# Nanobody design against ribosomal RNA small subunit methyltransferase D

The target is ribosomal RNA small subunit methyltransferase D from Gammaproteobacteria, possibly a single domain of it: MLDLFAGSGGLGFEAASRQAEHVTMIELNDKAYKQIVSNIALVKADNIKAHHGDALSFLSQAGQPQDLVFIDPPFRKGLLPDVIERLESNGWLADNALIYIETEKELQLDAIPEHWDLLKEKTAGQVSYRLFERESQ

The starting binder is a 118-residue nanobody (VHH): QVKLEESGGGLVQAGGSLRLSCAASGSTFSIGVMGWFRQAPGKEREFVADIDWRRGSTYYADSVKGRFTIYRDNYKNTVYLQMNSLKPEDTAVYYCNALDRIFLRDYWGQGTQVTVSS

The predicted pose of the binder on its target:
Amino acid sequence: MLDLFAGSGGLGFEAASRQAEHVTMIELNDKAYKQIVSNIALVKADNIKAHHGDALSFLSQAGQPQDLVFIDPPFRKGLLPDVIERLESNGWLADNALIYIETEKELQLDAIPEHWDLLKEKTAGQVSYRLFERESQ
Amino acid sequence: QVKLEESGGGLVQAGGSLRLSCAASGSTFSIGVMGWFRQAPGKEREFVADIDWRRGSTYYADSVKGRFTIYRDNYKNTVYLQMNSLKPEDTAVYYCNALDRIFLRDYWGQGTQVTVSS
């Protein structure tokens, strides 16, 4: 599992508690990153790793295929097309990977690859939530 | 698993106020949004208000803007709906809703009756 914009780390900690084998959390904010590291130590989570850095820079390296990816970027920053491209081009996605995406409600989501099947879509308040399944190419 | 328990409903005269509460328990770390829907007799369930659990932003149906306020407790998994200037048209069963961000699953409470008499 990969959480590219971890924030407090809530999704990653929940996934780890639901028996994910490996959880990687990416967080750019220094204070939030340090809190994630502190919480990993406090609960002795040996299946969670935190990376302090920019999600796009992290994705630019050669990836390991992930079965589950969460993409919850800062809204209205236009990051999503580059994130999607690097996930695909740099080997970050397994066959049948699940990809979770949060966006502002008004965003036209044109960057979705044709082989990503939309499984669920919800709108709540000002946020659109989408779950995709990636097919093999 | 997420369980939702509503409270605070009842009978109130028009112009009055009520505060609804919804307590979430269980696996709550992945809750993305909590909010309220309502259903009047013979009508479809309609959105009332919600709050983004992580961002704190709120959204309201036009029919309740300026009268209702949704907020959360920072130390409890509890969301509140403060309902002011109540009208007979606000009479409904109010349902708490929580959206689990993992697999996008909705959880619903059992509902609490709000009755506004003229």
């Amino acid at each position: 599992m990969l959480d590219l914009f971890a924030g407090s780390g809530g999704l990653g900690f929940e996934a780890a508690s639901r028996q994910a084998e490996h959880v990687t959390m990416i967080e750019l904010n220094d204070k939030a990153y340090k809190q994630i590291v502190s919480n990993i130590a406090l609960v002795k989570a040996d299946n969670i790793k935190a990376h302090h850095g920019d999600a796009l820079s992290f994705l630019s390296q050669a990836g390991q295929p992930q079965d589950l990816v969460f993409i919850d970027p800062p809204f209205r920053k236009g990051l999503l097309p580059d994130v999607i491209e690097r996930l695909e081009s740099n080997g970050w996605l397994a066959d049948n990977a699940l990809i979770y995406i949060e966006t502002e409600k008004e965003l036209q989501l044109d960057a979705i690859p044709e082989h990503w099947d939309l499984l669920k879509e919800k709108t709540a308040g000002q946020v659109s939530y989408r779950l995709f399944e990636r097919e093999s190419q | 698993q997420v369980k939702l328990e509503e409270s605070g409903g009842g009978l109130v005269q028009a112009g009055g106020s009520l505060r609804l509460s919804c307590a979430a328990s269980g696996s709550t770390f992945s809750i993305g949004v909590m909010g309220w829907f309502r259903q009047a007799p013979g009508k479809e369930r309609e959105f009332v208000a919600d709050i983004d659990w992580r961002r704190g932003s709120t959204y309201y149906a036009d029919s309740v803007k300026g009268r209702f306020t949704i907020y959360r407790d920072n130390y409890k998994n509890t969301v509140y709906l403060q309902m002011n200037s109540l009208k007979p048209e606000d009479t409904a069963v109010y349902y708490c809703n929580a959206l689990d961000r993992i697999f996008l699953r909705d959880y619903w409470g059992q509902g609490t009756q709000v009755t506004v008499s003229s």

The site spans a helical patch of the target (L11, E14, A15, R18), an acidic pair (D72, E102) near F75 and Y100, and two strands running from K120 to L131, joined by a turn at G125 and Q126. Both chains are numbered sequentially, with no antibody numbering scheme.

All complexes here are models, and all outcomes are predictions rather than measurements. Each mutant is built on and compared with the current lead, initially the starting nanobody. Substitutions are always in the binder, and target residues are labelled as such.

## 1. R101G

R101 in CDR3 forms salt bridges with target D72 and E102, lies against target L11 and Y100, and hydrogen-bonds to that tyrosine. Glycine is predicted to impair binding. The mutant has no reliable modelled pose, probably because removing the side chain takes away both charge pairing and packing.

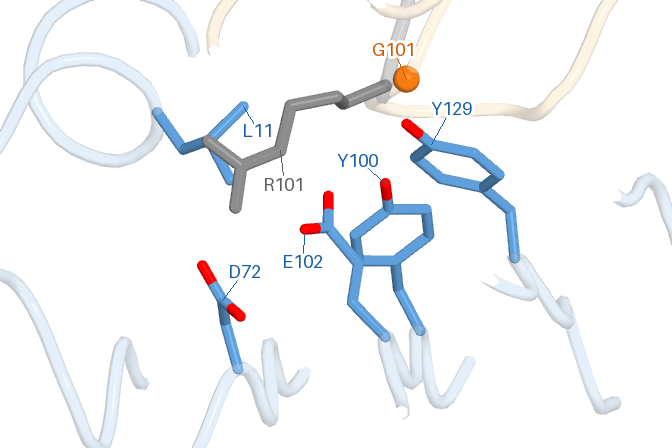
R101G, with the old side chain in gray, the new residue in orange and target L11, D72, Y100 and E102 in blue. Dashes in these pictures mark polar contacts in a single prediction; the text goes by what most predictions agree on, which may be fewer bonds.

## 2. F103Y

F103 in CDR3 rests on target L98, and its backbone hydrogen-bonds to target K120. Tyrosine scores about the same, so the lead is unchanged. The backbone bond persists, while the L98 contact disappears, as does that between binder F29 and target E14. This suggests that the ring's packing contributes little.

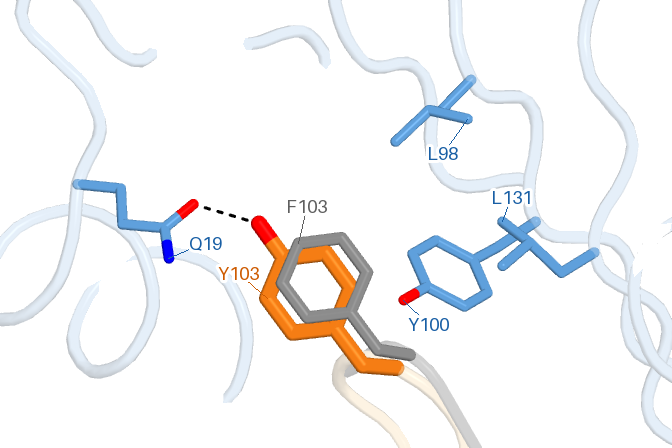
F103Y beside target Q19, L98, Y100 and L131.

## 3. S30N and Y59W

S30 in CDR1 sits against target E14, and Y59 in CDR2 covers the target turn at G125 and Q126. The double mutant is expected to be a weaker binder. It cannot be placed on the target with confidence. Both side chains grow, so crowding is possible, but this mutant does not separate their effects.

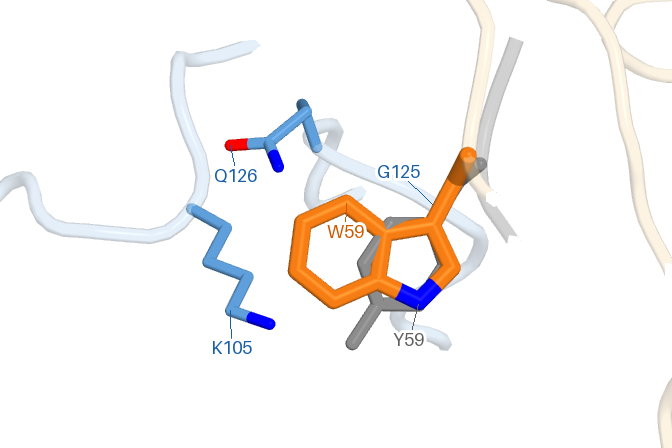
Y59W near target K105, G125 and Q126.

## 4. G32Y and R55K

G32 in CDR1 only grazes target Y129, while R55 in CDR2 pairs with target D72 and E102 and leans on target F75. The combination is inferior by the score and gives no dependable pose. A tyrosine may not fit where glycine sits, or lysine may bridge two carboxylates less well than arginine's broad guanidinium group.

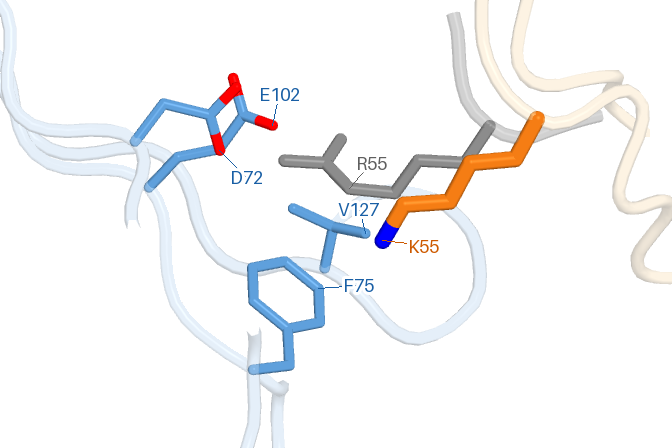
R55K among target D72, F75, E102 and V127.

## 5. Y59W

Y59, which contacts target G125 and Q126, now changes to tryptophan on its own. Predicted binding is essentially unchanged, and the substitution is not kept. The indole covers the same two residues, so the turn appears to accept a larger ring. The loss in mutant 3 therefore probably comes from S30N, alone or in combination.

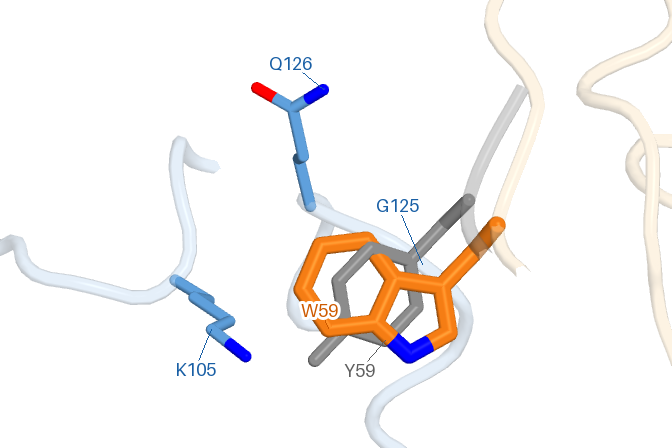
Y59W with target K105, G125 and Q126.

## 6. D50R and L99M

D50 in CDR2 hydrogen-bonds to the backbone of target G125, and L99 in CDR3 lies against target K122 and Y129. Together the substitutions are predicted to impair binding, and the binding mode becomes uncertain. Arginine is much longer than aspartate and cannot replace it as a hydrogen-bond acceptor, though altered packing by methionine could also be responsible.

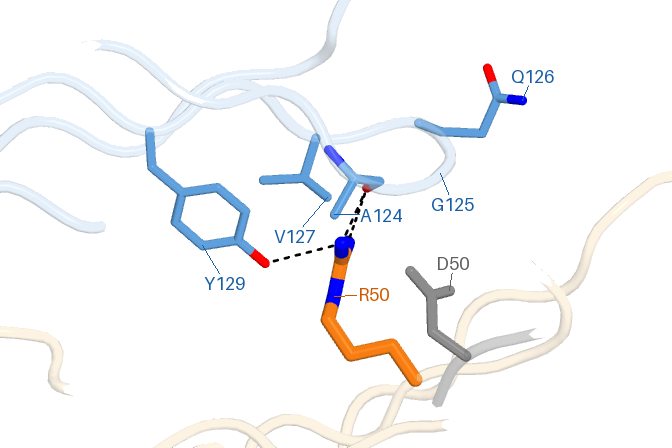
D50R beside target A124, G125, Q126, V127 and Y129.

## 7. S27V

S27 in CDR1 makes only glancing contact with target E14 and R18. Valine is inferior by the score, with no trustworthy pose. Such light contacts do not explain the loss, although a branched, nonpolar side chain may suit these charged neighbours less well than a small hydroxyl does.

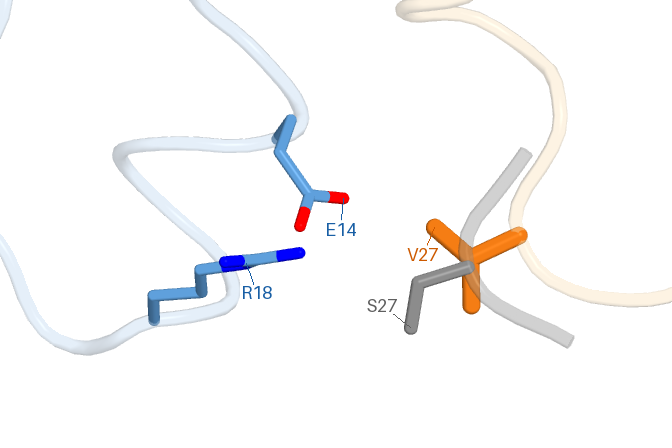
S27V next to target E14 and R18.

## 8. D106W

D106 in CDR3 forms a salt bridge with target K122. The tryptophan mutant is expected to be a weaker binder, and its position on the target is unresolved. The likely cause is that a bulky neutral ring leaves the lysine without its counter-charge.

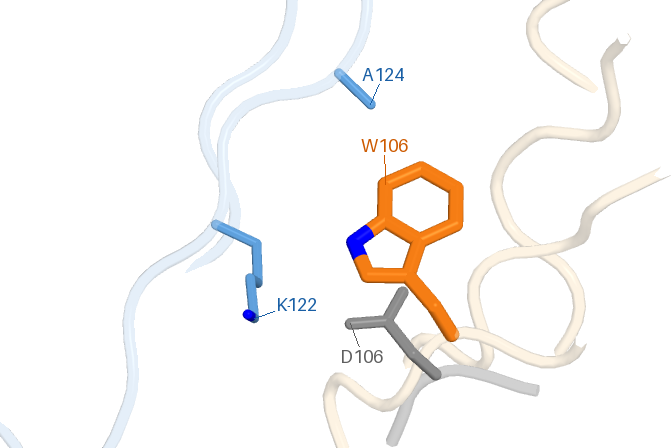
D106W near target K122 and A124.

## 9. R101H

Histidine replaces the CDR3 arginine that bridges target D72 and E102 and contacts target L11 and Y100. The substitution is predicted to impair binding, and no convincing complex emerges. Histidine is shorter and mostly uncharged at neutral pH. Taken with R101G, this suggests that the position needs reach and positive charge.

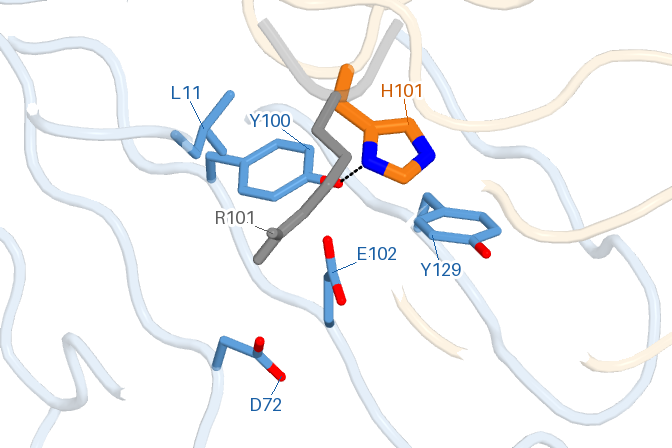
R101H among target L11, D72, Y100 and E102.

## 10. Y59F

This substitution removes the hydroxyl from the CDR2 ring lying over target G125 and Q126. The score is about level, and the starting nanobody remains the current lead. F59 touches only target G125, and binder R101 loses its hydrogen bond to target Y100. All three aromatic residues tried at position 59 seem to serve similarly.

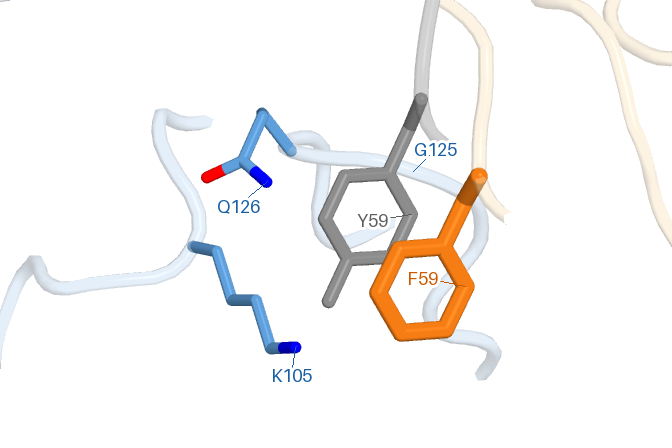
Y59F beside target K105, G125 and Q126.

## 11. F103G and D106E

In CDR3, F103 contacts target L98 and makes a backbone hydrogen bond to target K120, while D106 pairs with target K122. This mutant is expected to be a far stronger binder and becomes the current lead.

G103 keeps the backbone bond and adds another to target Y100, and E106 preserves the salt bridge. Binder R101 gives up its packing and hydrogen bond with target Y100. Glycine may let the loop adopt a better-fitting shape, and the longer glutamate may reach the lysine more easily. Neither is tested alone here, so the gain belongs to the pair.

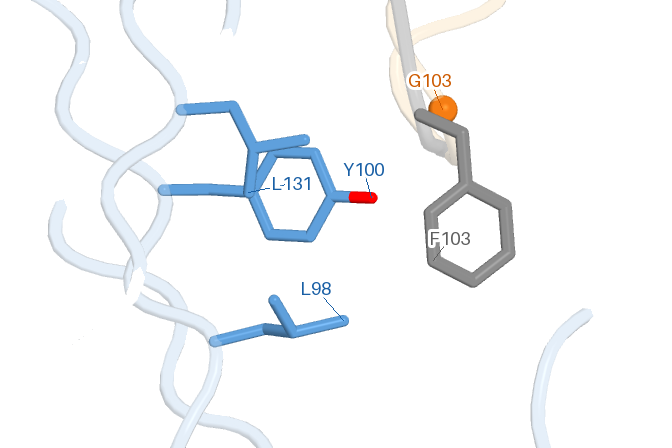
F103G with target L98, Y100 and L131.

## 12. S27N and L104K

S27 in CDR1 lies at the fringe of target E14 and R18, and L104 in CDR3 nestles against target Y100, K120, Y129 and R130. The pair is far inferior to the new lead by the score and yields no reliable pose. Lysine plausibly brings an unwelcome charge into a packed site beside target K120, but the asparagine may also contribute.

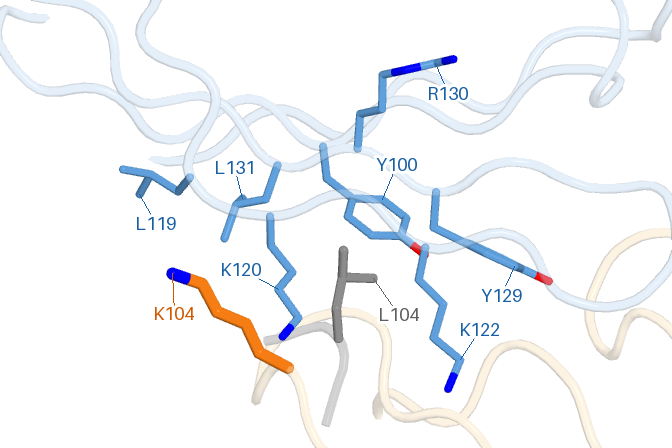
L104K among target Y100, K120, K122, Y129, R130 and L131.

## 13. V33S and L104I

V33 in CDR1 contacts target A124 and Y129, and L104 sits on target Y100, K120, Y129 and R130. The substitutions are predicted to improve binding, and both are carried forward.

I104 retains the leucine's partners, adds target K122 and L131, and makes a backbone hydrogen bond to target K120. S33 only brushes the valine's former partners. Elsewhere, binder S30 gains packing with target L11 and binder R101 with target E102, while binder D50 trades its hydrogen bond to target G125 for packing. Wider coverage of the strands may explain the gain, although the smaller residue at position 33 could also help the binder settle.

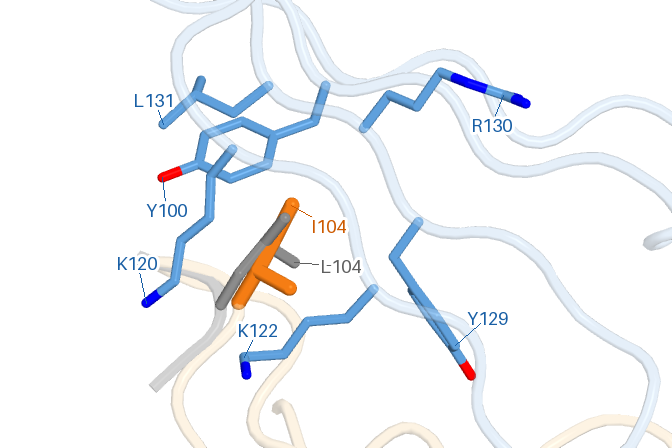
L104I against target Y100, K120, K122, Y129, R130 and L131.

## 14. I102L

In the current lead, I102 in CDR3 lies along the target helix at L11, E14 and R18. Leucine is predicted to impair binding severely, leaving no well-defined pose. The two residues are isomers of similar hydrophobicity, so shape is the likely issue: branching at the beta carbon may fit the helix or hold the loop in place.

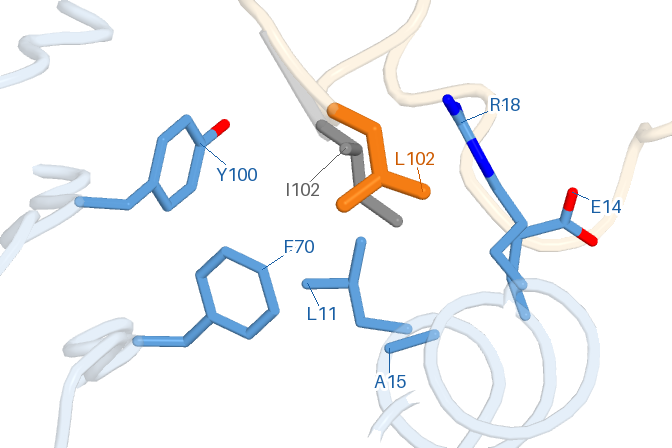
I102L beside target L11, E14, A15, R18 and F70.

## 15. D100E and R101V

Binder D100 in CDR3 forms a salt bridge with target R18. Its neighbour R101 pairs with target D72 and E102 and touches target L11. The mutant is expected to be a much weaker binder.

Binder E100 finds no stable partner. V101 contacts target L11, Y100 and Y129 but cannot pair with the acids. Binder R54 gains contact with target L11 as binder S30 loses it, and hydrogen bonds from binder S27 to target E14 and from binder G103 to target Y100 disappear. Nonpolar packing apparently fails to replace the salt bridges lost at the two positions.

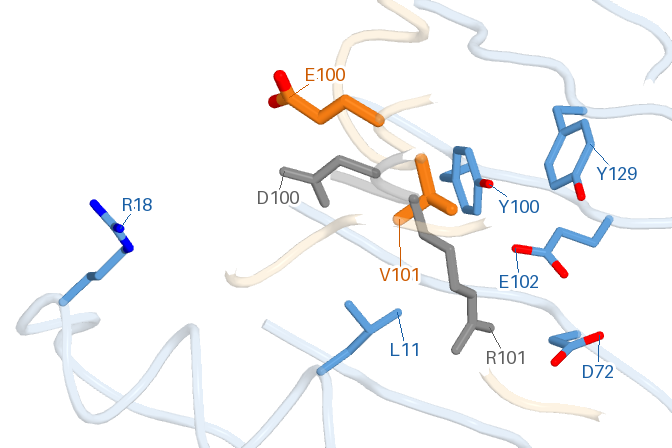
R101V and D100E with target L11, R18, D72, Y100 and E102.

## 16. I102D

Aspartate replaces the isoleucine resting on target L11, E14 and R18. By the score this mutant is far inferior, and it has no credible pose of its own. A carboxylate probably sacrifices hydrophobic packing and is repelled by target E14, costs that the nearby target R18 does not appear to offset.

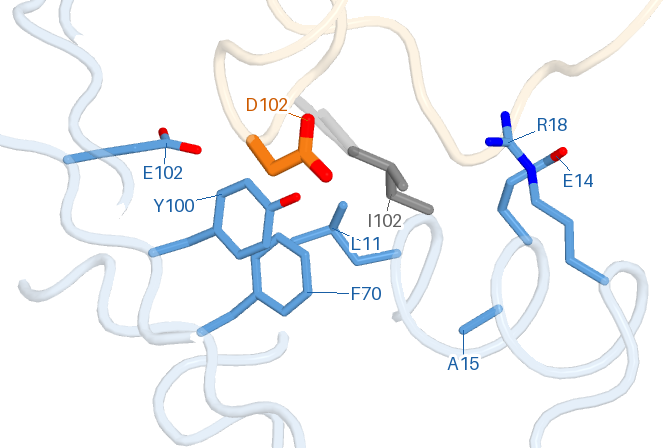
I102D laid onto the earlier design's pose, near target L11, E14, A15 and R18.

## 17. I104M

I104 contacts target Y100, K120, K122, Y129, R130 and L131, with a backbone hydrogen bond to target K120. Methionine is superior by the score, and this mutant becomes the current lead.

M104 exchanges target K122 for target E121 and keeps the rest. In CDR1, S30 now hydrogen-bonds to target R18, while target Y129 gains a bond to the binder's G32 backbone and packing from binder S33. Binder F29, S30 and D50 lose packing with target G10, L11 and G125, respectively. The flexible, unbranched side chain may follow the strand surface better and let CDR1 reseat.

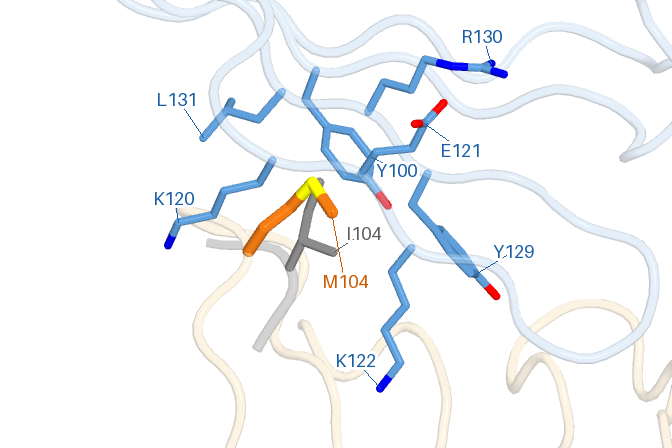
I104M against target Y100, K120, E121, K122, Y129 and L131.

## 18. G103F and M104I

G103 and M104 both make backbone hydrogen bonds to target K120, and the methionine spreads across target Y100, K120, E121 and Y129 to L131. Restoring the earlier residues is predicted to impair binding greatly, so the lead stands.

F103 regains target L98, and I104 shifts from target E121 back to K122. Binder Y59 and I102 pick up target Q126 and F70, respectively, but the CDR1 contacts gained in mutant 17 vanish. M104I undoes a more moderate gain, so the size of this drop suggests that phenylalanine at position 103 also carries a cost.

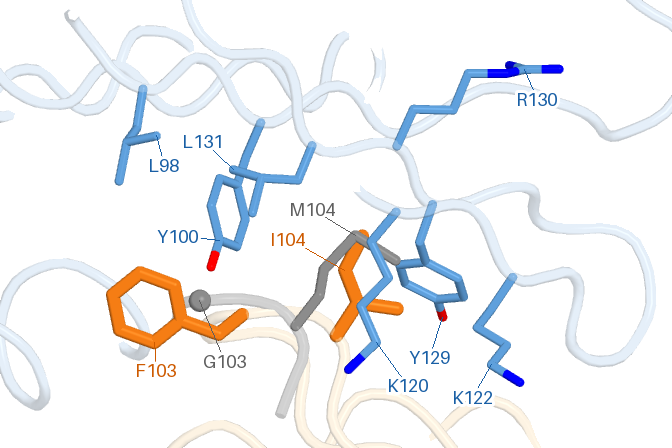
M104I and G103F with target L98, Y100, K120, K122 and Y129.

## The resulting design

Mutant 17 is the best overall. It carries V33S, F103G, L104M and D106E relative to the starting nanobody and is expected to be a far stronger binder, with a confidently modelled interface.

Its sequence is: QVKLEESGGGLVQAGGSLRLSCAASGSTFSIGSMGWFRQAPGKEREFVADIDWRRGSTYYADSVKGRFTIYRDNYKNTVYLQMNSLKPEDTAVYYCNALDRIGMREYWGQGTQVTVSS

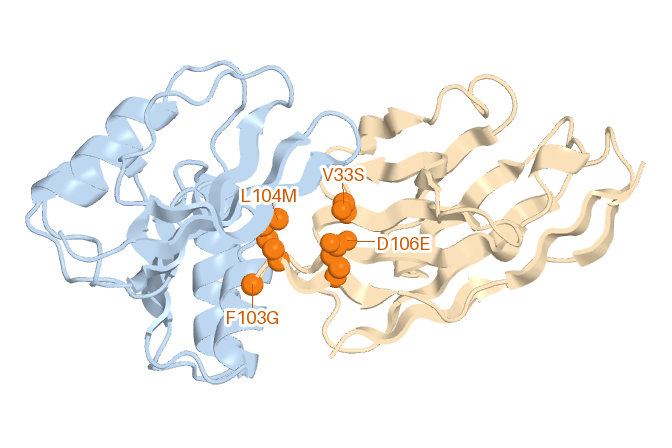
The whole final complex, with the target in pale blue, the binder in pale orange and side chains that differ from the start as orange spheres.

## What the target wants from a binder

The predictions favor an interface centred on CDR3. They call for arginine at binder position 101, facing target D72 and E102, and isoleucine at 102 against the helix. Position 104 suits a nonpolar side chain lying across the strands, with methionine preferred to isoleucine. Glycine at 103, which binds through its backbone, is favored together with glutamate at 106, which pairs with target K122. The best design also keeps binder D100 paired with target R18.

Around this core, binder R54 and R55 add positive charge at the target's acidic patch, though neither is tested alone. Serines at binder positions 27, 30 and 33 keep CDR1 small and polar, and position 59 accepts tyrosine, phenylalanine or tryptophan.

The predictions argue against removing the charge at binder 101 or 106, putting leucine or aspartate at 102, and placing valine at 27. On the less direct evidence of double mutants, they also discourage lysine at 104, a return to phenylalanine at 103, and larger side chains at 30, 32 and 50.